# Design review: a minibinder for 6,7-dimethyl-8-ribityllumazine synthase

Target sequence: MAGTEYTLPRATFGDPVKILIVVAPFYRDIADMLIAGATAEIEASGGTHEIVEVPGALEIPTAIGMADRMAKFDGYVALGCVIRGETTHYDTVCNDSSRGITLLGLQGTLVGNGILTVENRDQAVARADPTQMNKGAGAAAAALHLVALGRKWGGRRKGVGFLPEPDTTPSDHDKDAPKA

Starting binder: SDEEEDEELAMMIIILLQALRDLRRAGDDSPEAREEMRELEQMIREAIAKLKDPELRRVAARELRRILSQ

Computed backbone of the complex, before any changes:
């Protein structure tokens, strides 16, 4: 049953969602493709967005942390591209940017990670291209799903859940029935 | 790999911490809510214990403590 072949349904929201995209546009064409995918996904969910550029992948977690302290955004999308052999200290950049994003998440900052870490440019294009793997949309979808999960669980509160999120039609999978 | 395993654990911990935080903020004192909070807390502690990166463990444990002290 557990297939990663499924695409999760697009998140939908009762209240508006505002997403900050933080992009390291070192490779401008790759960044543009990632942004196109991410913005399309956010708009398809009914959300809005702003975009901030930073010099490199290492600056992304700090920028997100600064923005999250403003309490202006519901979630974040990190976009960038690191190519082995073209980025000095490739492993450090990849590990430190990913670790920074993970630490933010553990502290409650909701981030979809779309920083591409690849061996060459052809791989980057294939992942970024909205007509191919479209990883920018994937990162946006991840951020939106985290926001939606938080709102769903918050809606279980006695005083807030006067209209709990409606179950999508009950399927024949009644084994986990309690949606409440 | 250890790094991939930690990444998956961290995502689960992030989700569970958000759920616990939101459930506590709701202030629901029902037996059902208290049971759910106990289950979430236990799941979080078990997942934190499995993290191999000590900094991830420390940050996650600190956040759990902050939530529980609110």
């Amino acid at each position: 049953m557990a297939g990663t072949e499924y695409t999760l349904p697009r998140a939908t929201f009762g209240d508006p969602v505002k997403i900050l995209i933080v992009v390291a546009p070192f490779y401008r064409d790759i960044a543009d493709m990632l942004i196109a995918g991410a913005t399309a996904e956010i708009e398809a969910s009914g959300g809005t967005h702003e975009i901030v550029e930073v010099p490199g992948a290492l600056e992304i977690p700090t920028a997100i942390g600064m923005a999250d302290r403003m309490a202006k955004f519901d979630g974040y999308v990190a976009l960038g591209c690191v190519i082995r052999g073209e980025t000095t200290h490739y492993d450090t950049v990849c590990n430190d940017s990913s670790r920074g994003i993970t630490l933010l998440g553990l502290q409650g900052t909701l981030v979809g990670n779309g920083i591409l870490t690849v061996e060459n440019r052809d791989q980057a294009v294939a992942r970024a291209d909205p007509t191919q793997m479209n990883k920018g949309a994937g990162a946006a979808a991840a951020a939106l799903h985290l926001v939606a999960l938080g709102r769903k669980w918050g809606g279980r509160r006695k005083g807030v859940g006067f209209l709990p999120e409606p179950d999508t039609t009950p399927s024949d999978h009644d084994k986990d029935a309690p949606k409440a | 790999s250890d790094e991939e395993e930690d990444e998956e654990l961290a995502m689960m911990i992030i989700i569970l911490l958000q759920a616990l935080r939101d459930l506590r903020r709701a202030g629901d004192d029902s037996p059902e809510a208290r049971e759910e909070m106990r289950e979430l807390e236990q799941m979080i502690r078990e997942a934190i214990a499995k993290l191999k990166d000590p900094e991830l463990r420390r940050v996650a444990a600190r956040e759990l403590r902050r939530i529980l002290s609110q």

The site on this riboflavin-pathway enzyme comprised a helical stretch from S98 to Q107, a second from L146 to G154, and the strand residue L110. Every target residue named here is numbered 98 or higher, while lower numbers belong to the 70-residue, three-helix binder.

At the start, binder helix 1 laid I13 and I14 against target L106 and reached the L146, L149 and W153 patch with I15. Helix 3 ran along R99, T102, L103, L106 and Q107, and D53, in the preceding loop, formed a salt bridge with R99.

All structures and binding effects described here were computed, and none was measured in a laboratory. Each variant was built on and compared with the parent, meaning the best design up to that point.

## The surface around L106

The first swap was E63N, in helix 3, where the glutamate had rested against target Q107. The predicted interaction was essentially unaffected, and the parent stayed. In a shifted pose, N63 kept the Q107 contact and hydrogen-bonded to the backbone of L106 and Q107, while binder A10 came onto L106. Such bonds replace ones made to water, which may explain why they brought no clear benefit.

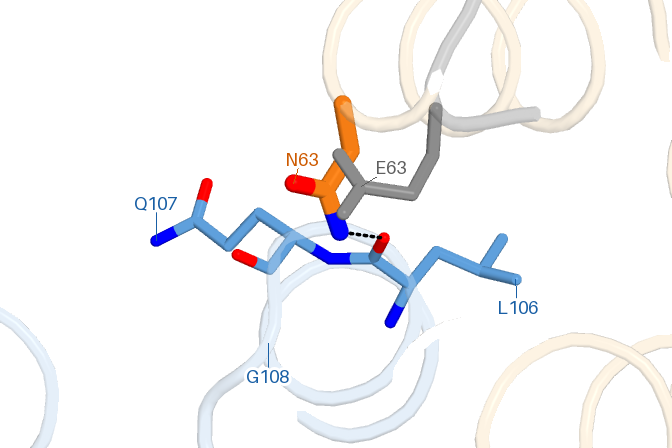
E63N beside target L106, Q107 and G108, with the old side chain in gray, the new one in orange and target residues in blue. The close-ups each come from a single predicted structure, whose polar contacts are dashed; the discussion ignores those that don't recur across predictions.

L56Y, also in helix 3, replaced a leucine lying on target T102, L103 and L106. The verdict was a large predicted gain, and this variant became the parent. Y56 kept those partners and added R99. The binder resettled so that E7 hydrogen-bonded to T102 and A10 met L106, while I15 left W153 and A60 eased off L106. The broad ring probably covered this helical face more fully than leucine could, though the new pose may also have contributed.

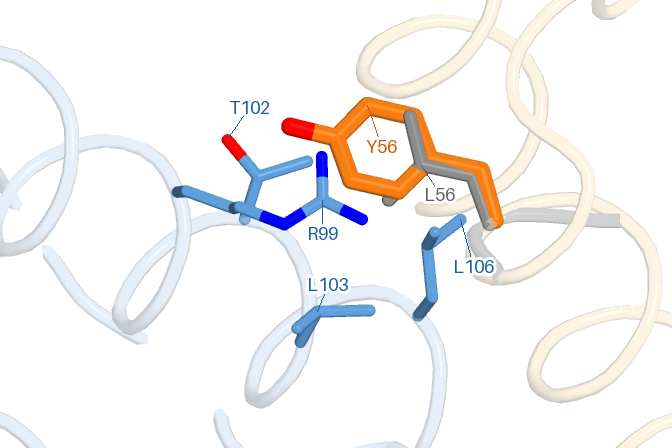
L56Y with target R99, T102, L103 and L106, the old binder laid onto the new pose.

A10D changed the small helix 1 residue that now touched target L106. As a result, predicted affinity fell sharply, and the swap was dropped. The variant could not be placed reliably on the target. A carboxylate pressed against leucine would lose water without gaining a polar partner, a likely reason for the loss.

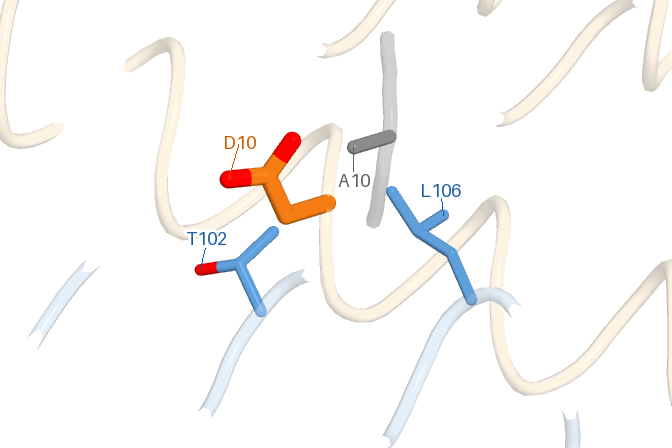
A10D near target T102 and L106.

## Helix 1 and the patch around W153

The next variant combined Q18L, D22G and E63N. In helix 1, Q18 had touched target L110 and G150 and hydrogen-bonded to the L146 backbone, and D22 had lain on G150 and W153; E63 still met Q107. The modelled interaction benefited, and all three swaps entered the parent.

L18 gave up the hydrogen bond but nestled among L110, L146, L149, G150 and W153. G22 only grazed W153 and G154, and N63 bonded to the L106 backbone. The pose shifted, and I15 traded L149 for W153. Leucine plausibly suited this nonpolar patch, and removing the aspartate beside it may have helped, but neither was tested alone.

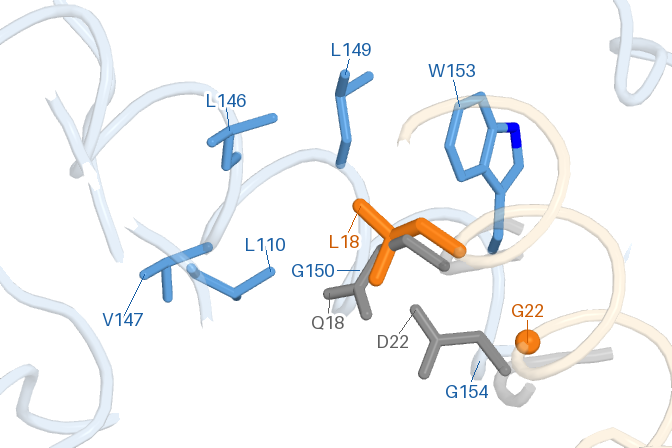
Q18L and D22G with target L110, L146, L149, G150, W153 and G154.

A26R lengthened a helix 1 residue that had only brushed target W153, G154 and G155. The computed verdict was neutral, so the parent stood. R26 lay against G155 but also approached target R157, and repulsion between the like charges may have offset the added contact.

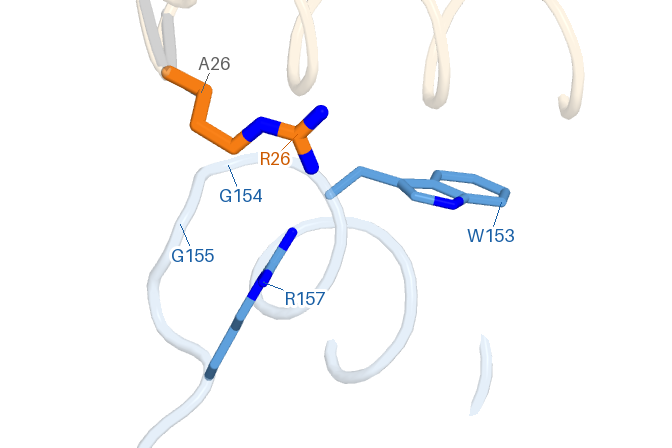
A26R near target W153, G154, G155 and R157.

E7Y, L18A and E36N came together. E7 had hydrogen-bonded to target T102, L18 had filled the patch between L110 and W153, and E36, in helix 2, had no lasting target contact. Predicted affinity decreased, and the variant was set aside. Y7 merely skimmed S98 and T102, A18 hardly reached G150 and W153, and N36 stayed clear. The binder also moved, taking I15 off W153. Either the lost hydrogen bond or the emptied patch could have accounted for the decline.

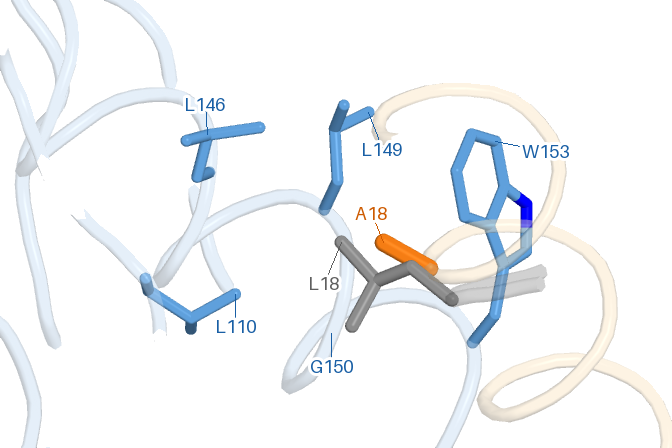
L18A with target L110, L146, L149, G150 and W153.

Another variant carried L18Y, M43W and E55K. L18 sat in the same patch, M43 in helix 2 had no regular partner, and E55 in helix 3 touched target L103 and formed a salt bridge with R99. The predicted interaction suffered badly, and nothing was kept. Y18 held only L110 and G150, W43 found target F162, and K55 retained L103 but lost R99. The rigid ring seemed to fit the patch less well than leucine, and lysine put a positive charge where an acid had paired with arginine. The two effects could not be separated.

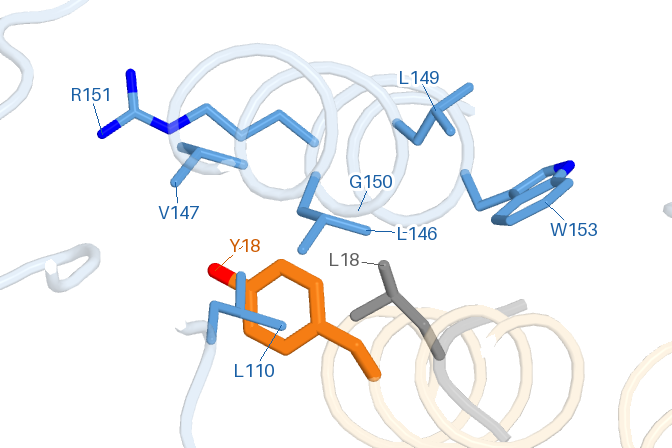
L18Y with target L110, L146, L149, G150 and W153.

L18R, A26R and N63Q were then combined, replacing the leucine in the patch, the alanine at its edge near G155, and the asparagine bonded to the L106 backbone. The verdict was a large predicted loss, leaving the parent in place. R18 touched only L110 and G150, R26 lay against target R156, and Q63 moved its backbone hydrogen bond to Q107. In the altered pose, E7 lost its bond to T102. A charge in the nonpolar patch was the likeliest problem, although it was not isolated.

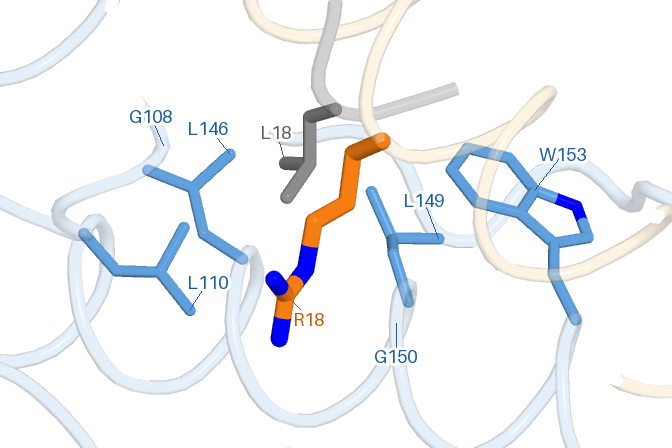
L18R with target L110, L146, L149, G150 and W153.

## Beside T102

E7Q, A10V and E32K changed the glutamate bonded to target T102, the alanine on L106, and a helix 2 residue with no consistent target contact. Modelled affinity held about level, and the parent was retained. Q7 preserved the hydrogen bond, V10 touched both T102 and L106, and K32 remained uninvolved. This suggested that position 7 did not need a charge and that position 10 had room for a slightly larger nonpolar group.

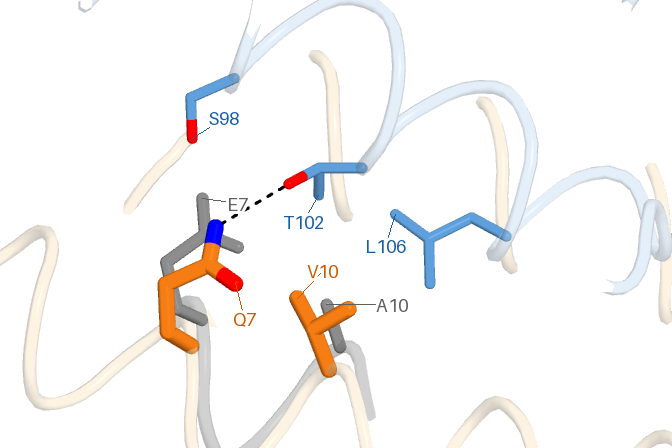
A10V and E7Q near target S98, T102 and L106.

The following variant held A10S, E36M and Y56Q. A10 had touched target L106, E36 had been out of contact, and Y56 had spanned R99, T102, L103 and L106. The computed interaction suffered severely, and the variant was discarded. No dependable pose emerged. Losing the ring at 56 was a plausible cause, but a hydroxyl against L106 might also have hurt.

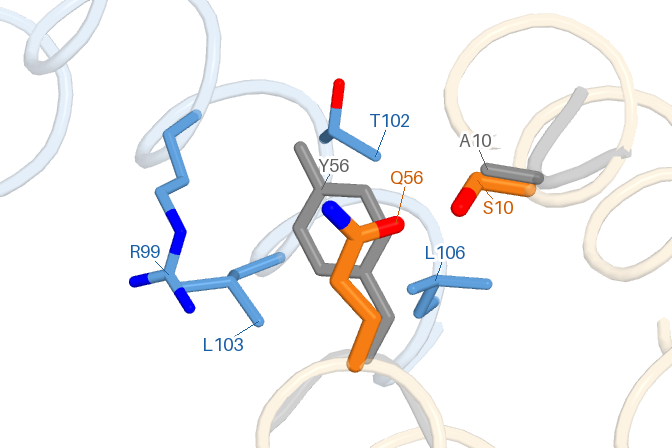
Y56Q and A10S with target R99, T102, L103 and L106, the variant laid onto the earlier design's pose.

## The edges at W153 and R99

A19K, A26R and A49P were introduced together. A19 had rested on target W153, A26 had lightly touched the W153 to G155 stretch, and A49, in helix 2, had no stable contact. The verdict was a predicted gain, and all three were carried into the new parent.

K19 stayed on W153, R26 lay over G154 and G155, and P49 remained off the target. Meanwhile, E55 lost its salt bridge with R99 and its contact with L103. A lysine can lay its long chain across a tryptophan ring, which may have helped. Since A26R alone had been neutral, the gain probably needed at least one of the other swaps, but the contacts did not settle which.

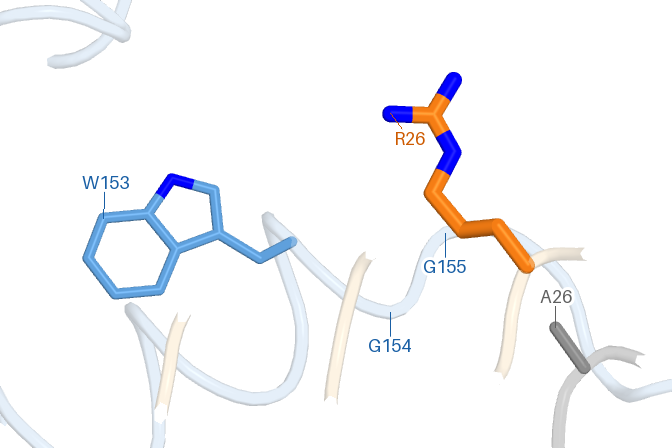
A26R beside target W153, G154 and G155.

E55D shortened the helix 3 acid that still leaned on target R99. Predicted affinity was little changed as a result, and E55 stayed. D55 kept the contact and restored the salt bridge. Water competes strongly for exposed charges, so this pair may have been worth little.

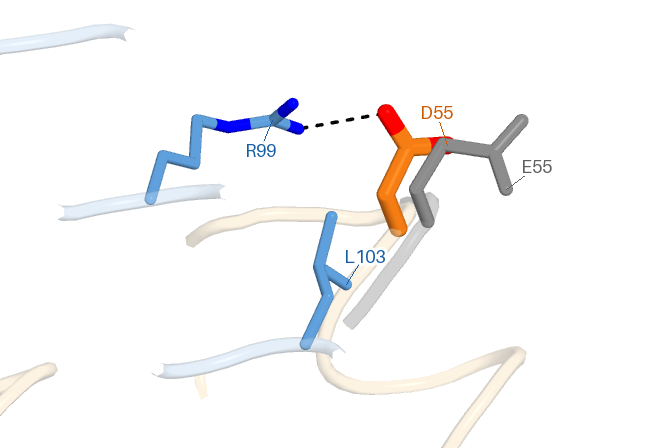
E55D with target R99 and L103.

I13F, L17V and K19R all lay in helix 1, where I13 had pressed on target L106, L17 had grazed it, and K19 had covered W153. The modelled interaction suffered, and the swaps were not adopted. F13 and R19 kept the same partners, but V17 lost touch and I14 came off L106. E7 moved its hydrogen bond from T102 to S98, while E55 regained L103 and the R99 salt bridge. Looser packing around L106 was a possible cause, though no single swap could be blamed.

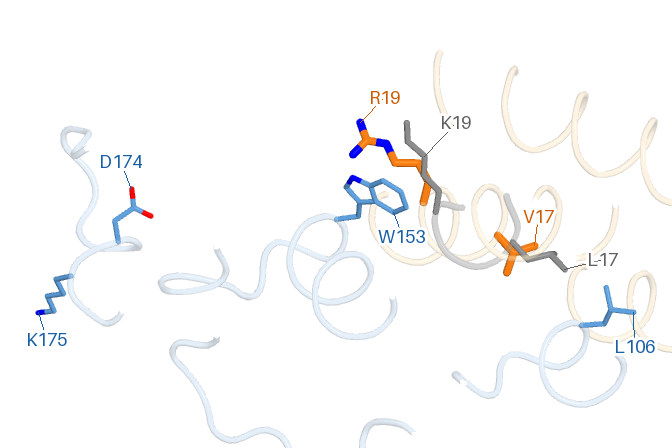
K19R and L17V with target L106, W153, D174 and K175.

## Helices 1 and 3 along the target surface

A60L enlarged a helix 3 residue that had only just reached target L106. The verdict was a heavy predicted loss, and alanine was retained. The complex had no convincing pose. The faint contact evidently did not signal spare room: leucine probably crowded L106 or the binder's own helices.

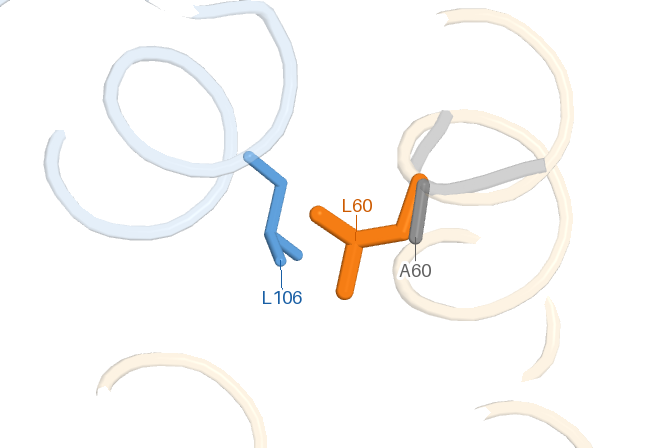
A60L near target L106, the variant laid onto the earlier design's pose.

A10M, R21T and D53Q replaced the alanine on target L106, a helix 1 arginine that skimmed G108 and L110, and the loop aspartate paired with R99. Computed affinity dropped steeply, and the parent remained. No reliable binding geometry was found, so the cause stayed uncertain. Methionine may have been too long for position 10, and the D53 salt bridge was also removed.

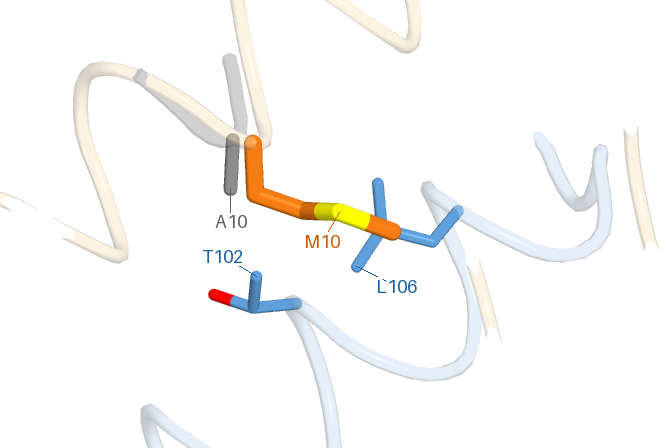
A10M near target T102 and L106, the variant laid onto the earlier design's pose.

E7R, D53F and Y56H altered the hydrogen bond partner of target T102, the salt bridge partner of R99, and the ring lying across R99 to L106. The predicted interaction suffered greatly, and the variant was rejected. R7 bonded to S98 instead, and F53 touched R99 without pairing with its charge. H56 kept T102, L103 and L106 but lost R99, as did E55. This weakened hold around R99 offered a likely explanation, without singling out one swap.

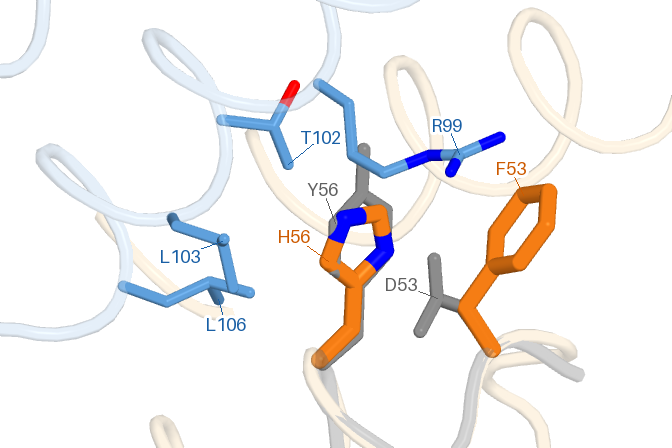
Y56H and D53F with target R99, T102, L103 and L106.

L18Q, K19A and Y56F changed the leucine on target L110, L146, G150 and W153, the lysine on W153, and the tyrosine across R99 to L106. The verdict was a predicted loss, so the parent was kept. Q18 exchanged packing on L146 for a hydrogen bond to its backbone, while A19 and F56 retained their predecessors' partners. E7 switched from T102 to S98, and E55 recovered L103 and its salt bridge. Undoing two swaps from earlier improved variants may have caused the decline, but a role for the tyrosine hydroxyl could not be excluded.

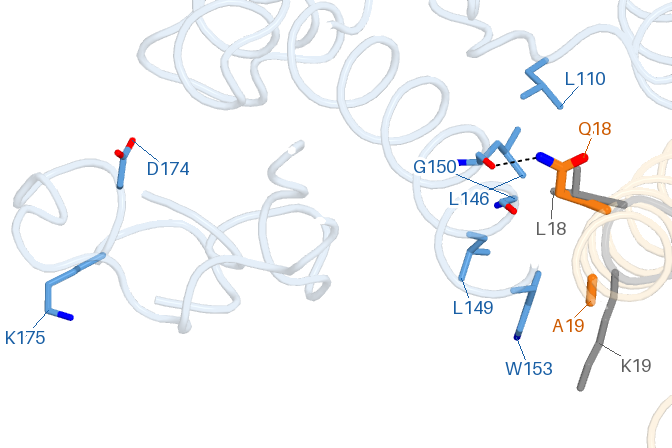
L18Q and K19A with target L110, L146, L149, G150, W153, D174 and K175.

## What this target wants

The best design was the parent formed by adding A19K, A26R and A49P to the earlier L56Y, Q18L, D22G and E63N. It was predicted to bind far better than the starting binder, with a confidently modelled interface.

Final binder: SDEEEDEELAMMIIILLLKLRGLRRRGDDSPEAREEMRELEQMIREAIPKLKDPEYRRVAARNLRRILSQ

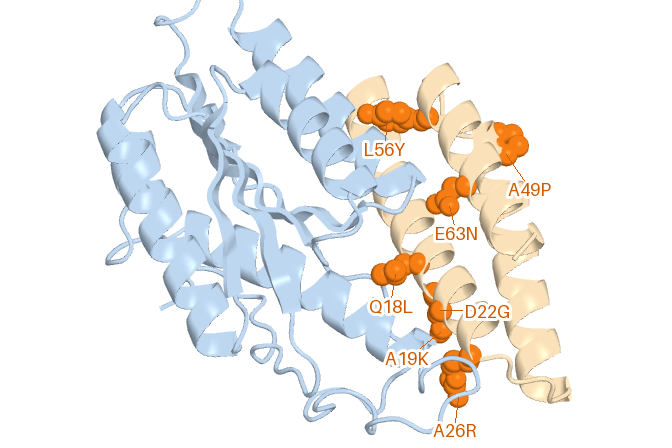
The final complex, with the target in pale blue, the binder in pale orange and side chains that differ from the start as orange spheres.

The predictions favored nonpolar coverage of two target surfaces. Across R99, T102, L103 and L106, the clearest preference was tyrosine at binder position 56, the only single swap that improved the design. I13, I14 and V59 also enclosed L106, while its other neighbors were best left small: alanine or possibly valine at 10, and alanine at 60. On the patch from L110 to W153, the predictions favored leucine at 18, with I15 and K19 on W153, although that evidence came from combined swaps.

At the edges, the favored design kept a hydrogen bond from position 7 to T102 and an acid at 53 facing R99. Extra polar bonds from 55 or 63 brought no clear predicted gain alone. The predictions argued most directly against aspartate at 10 and leucine at 60. Less directly, they disfavored a tiny, aromatic, polar or charged residue at 18, a smaller polar one at 56, and a positive charge at 55 beside target R99.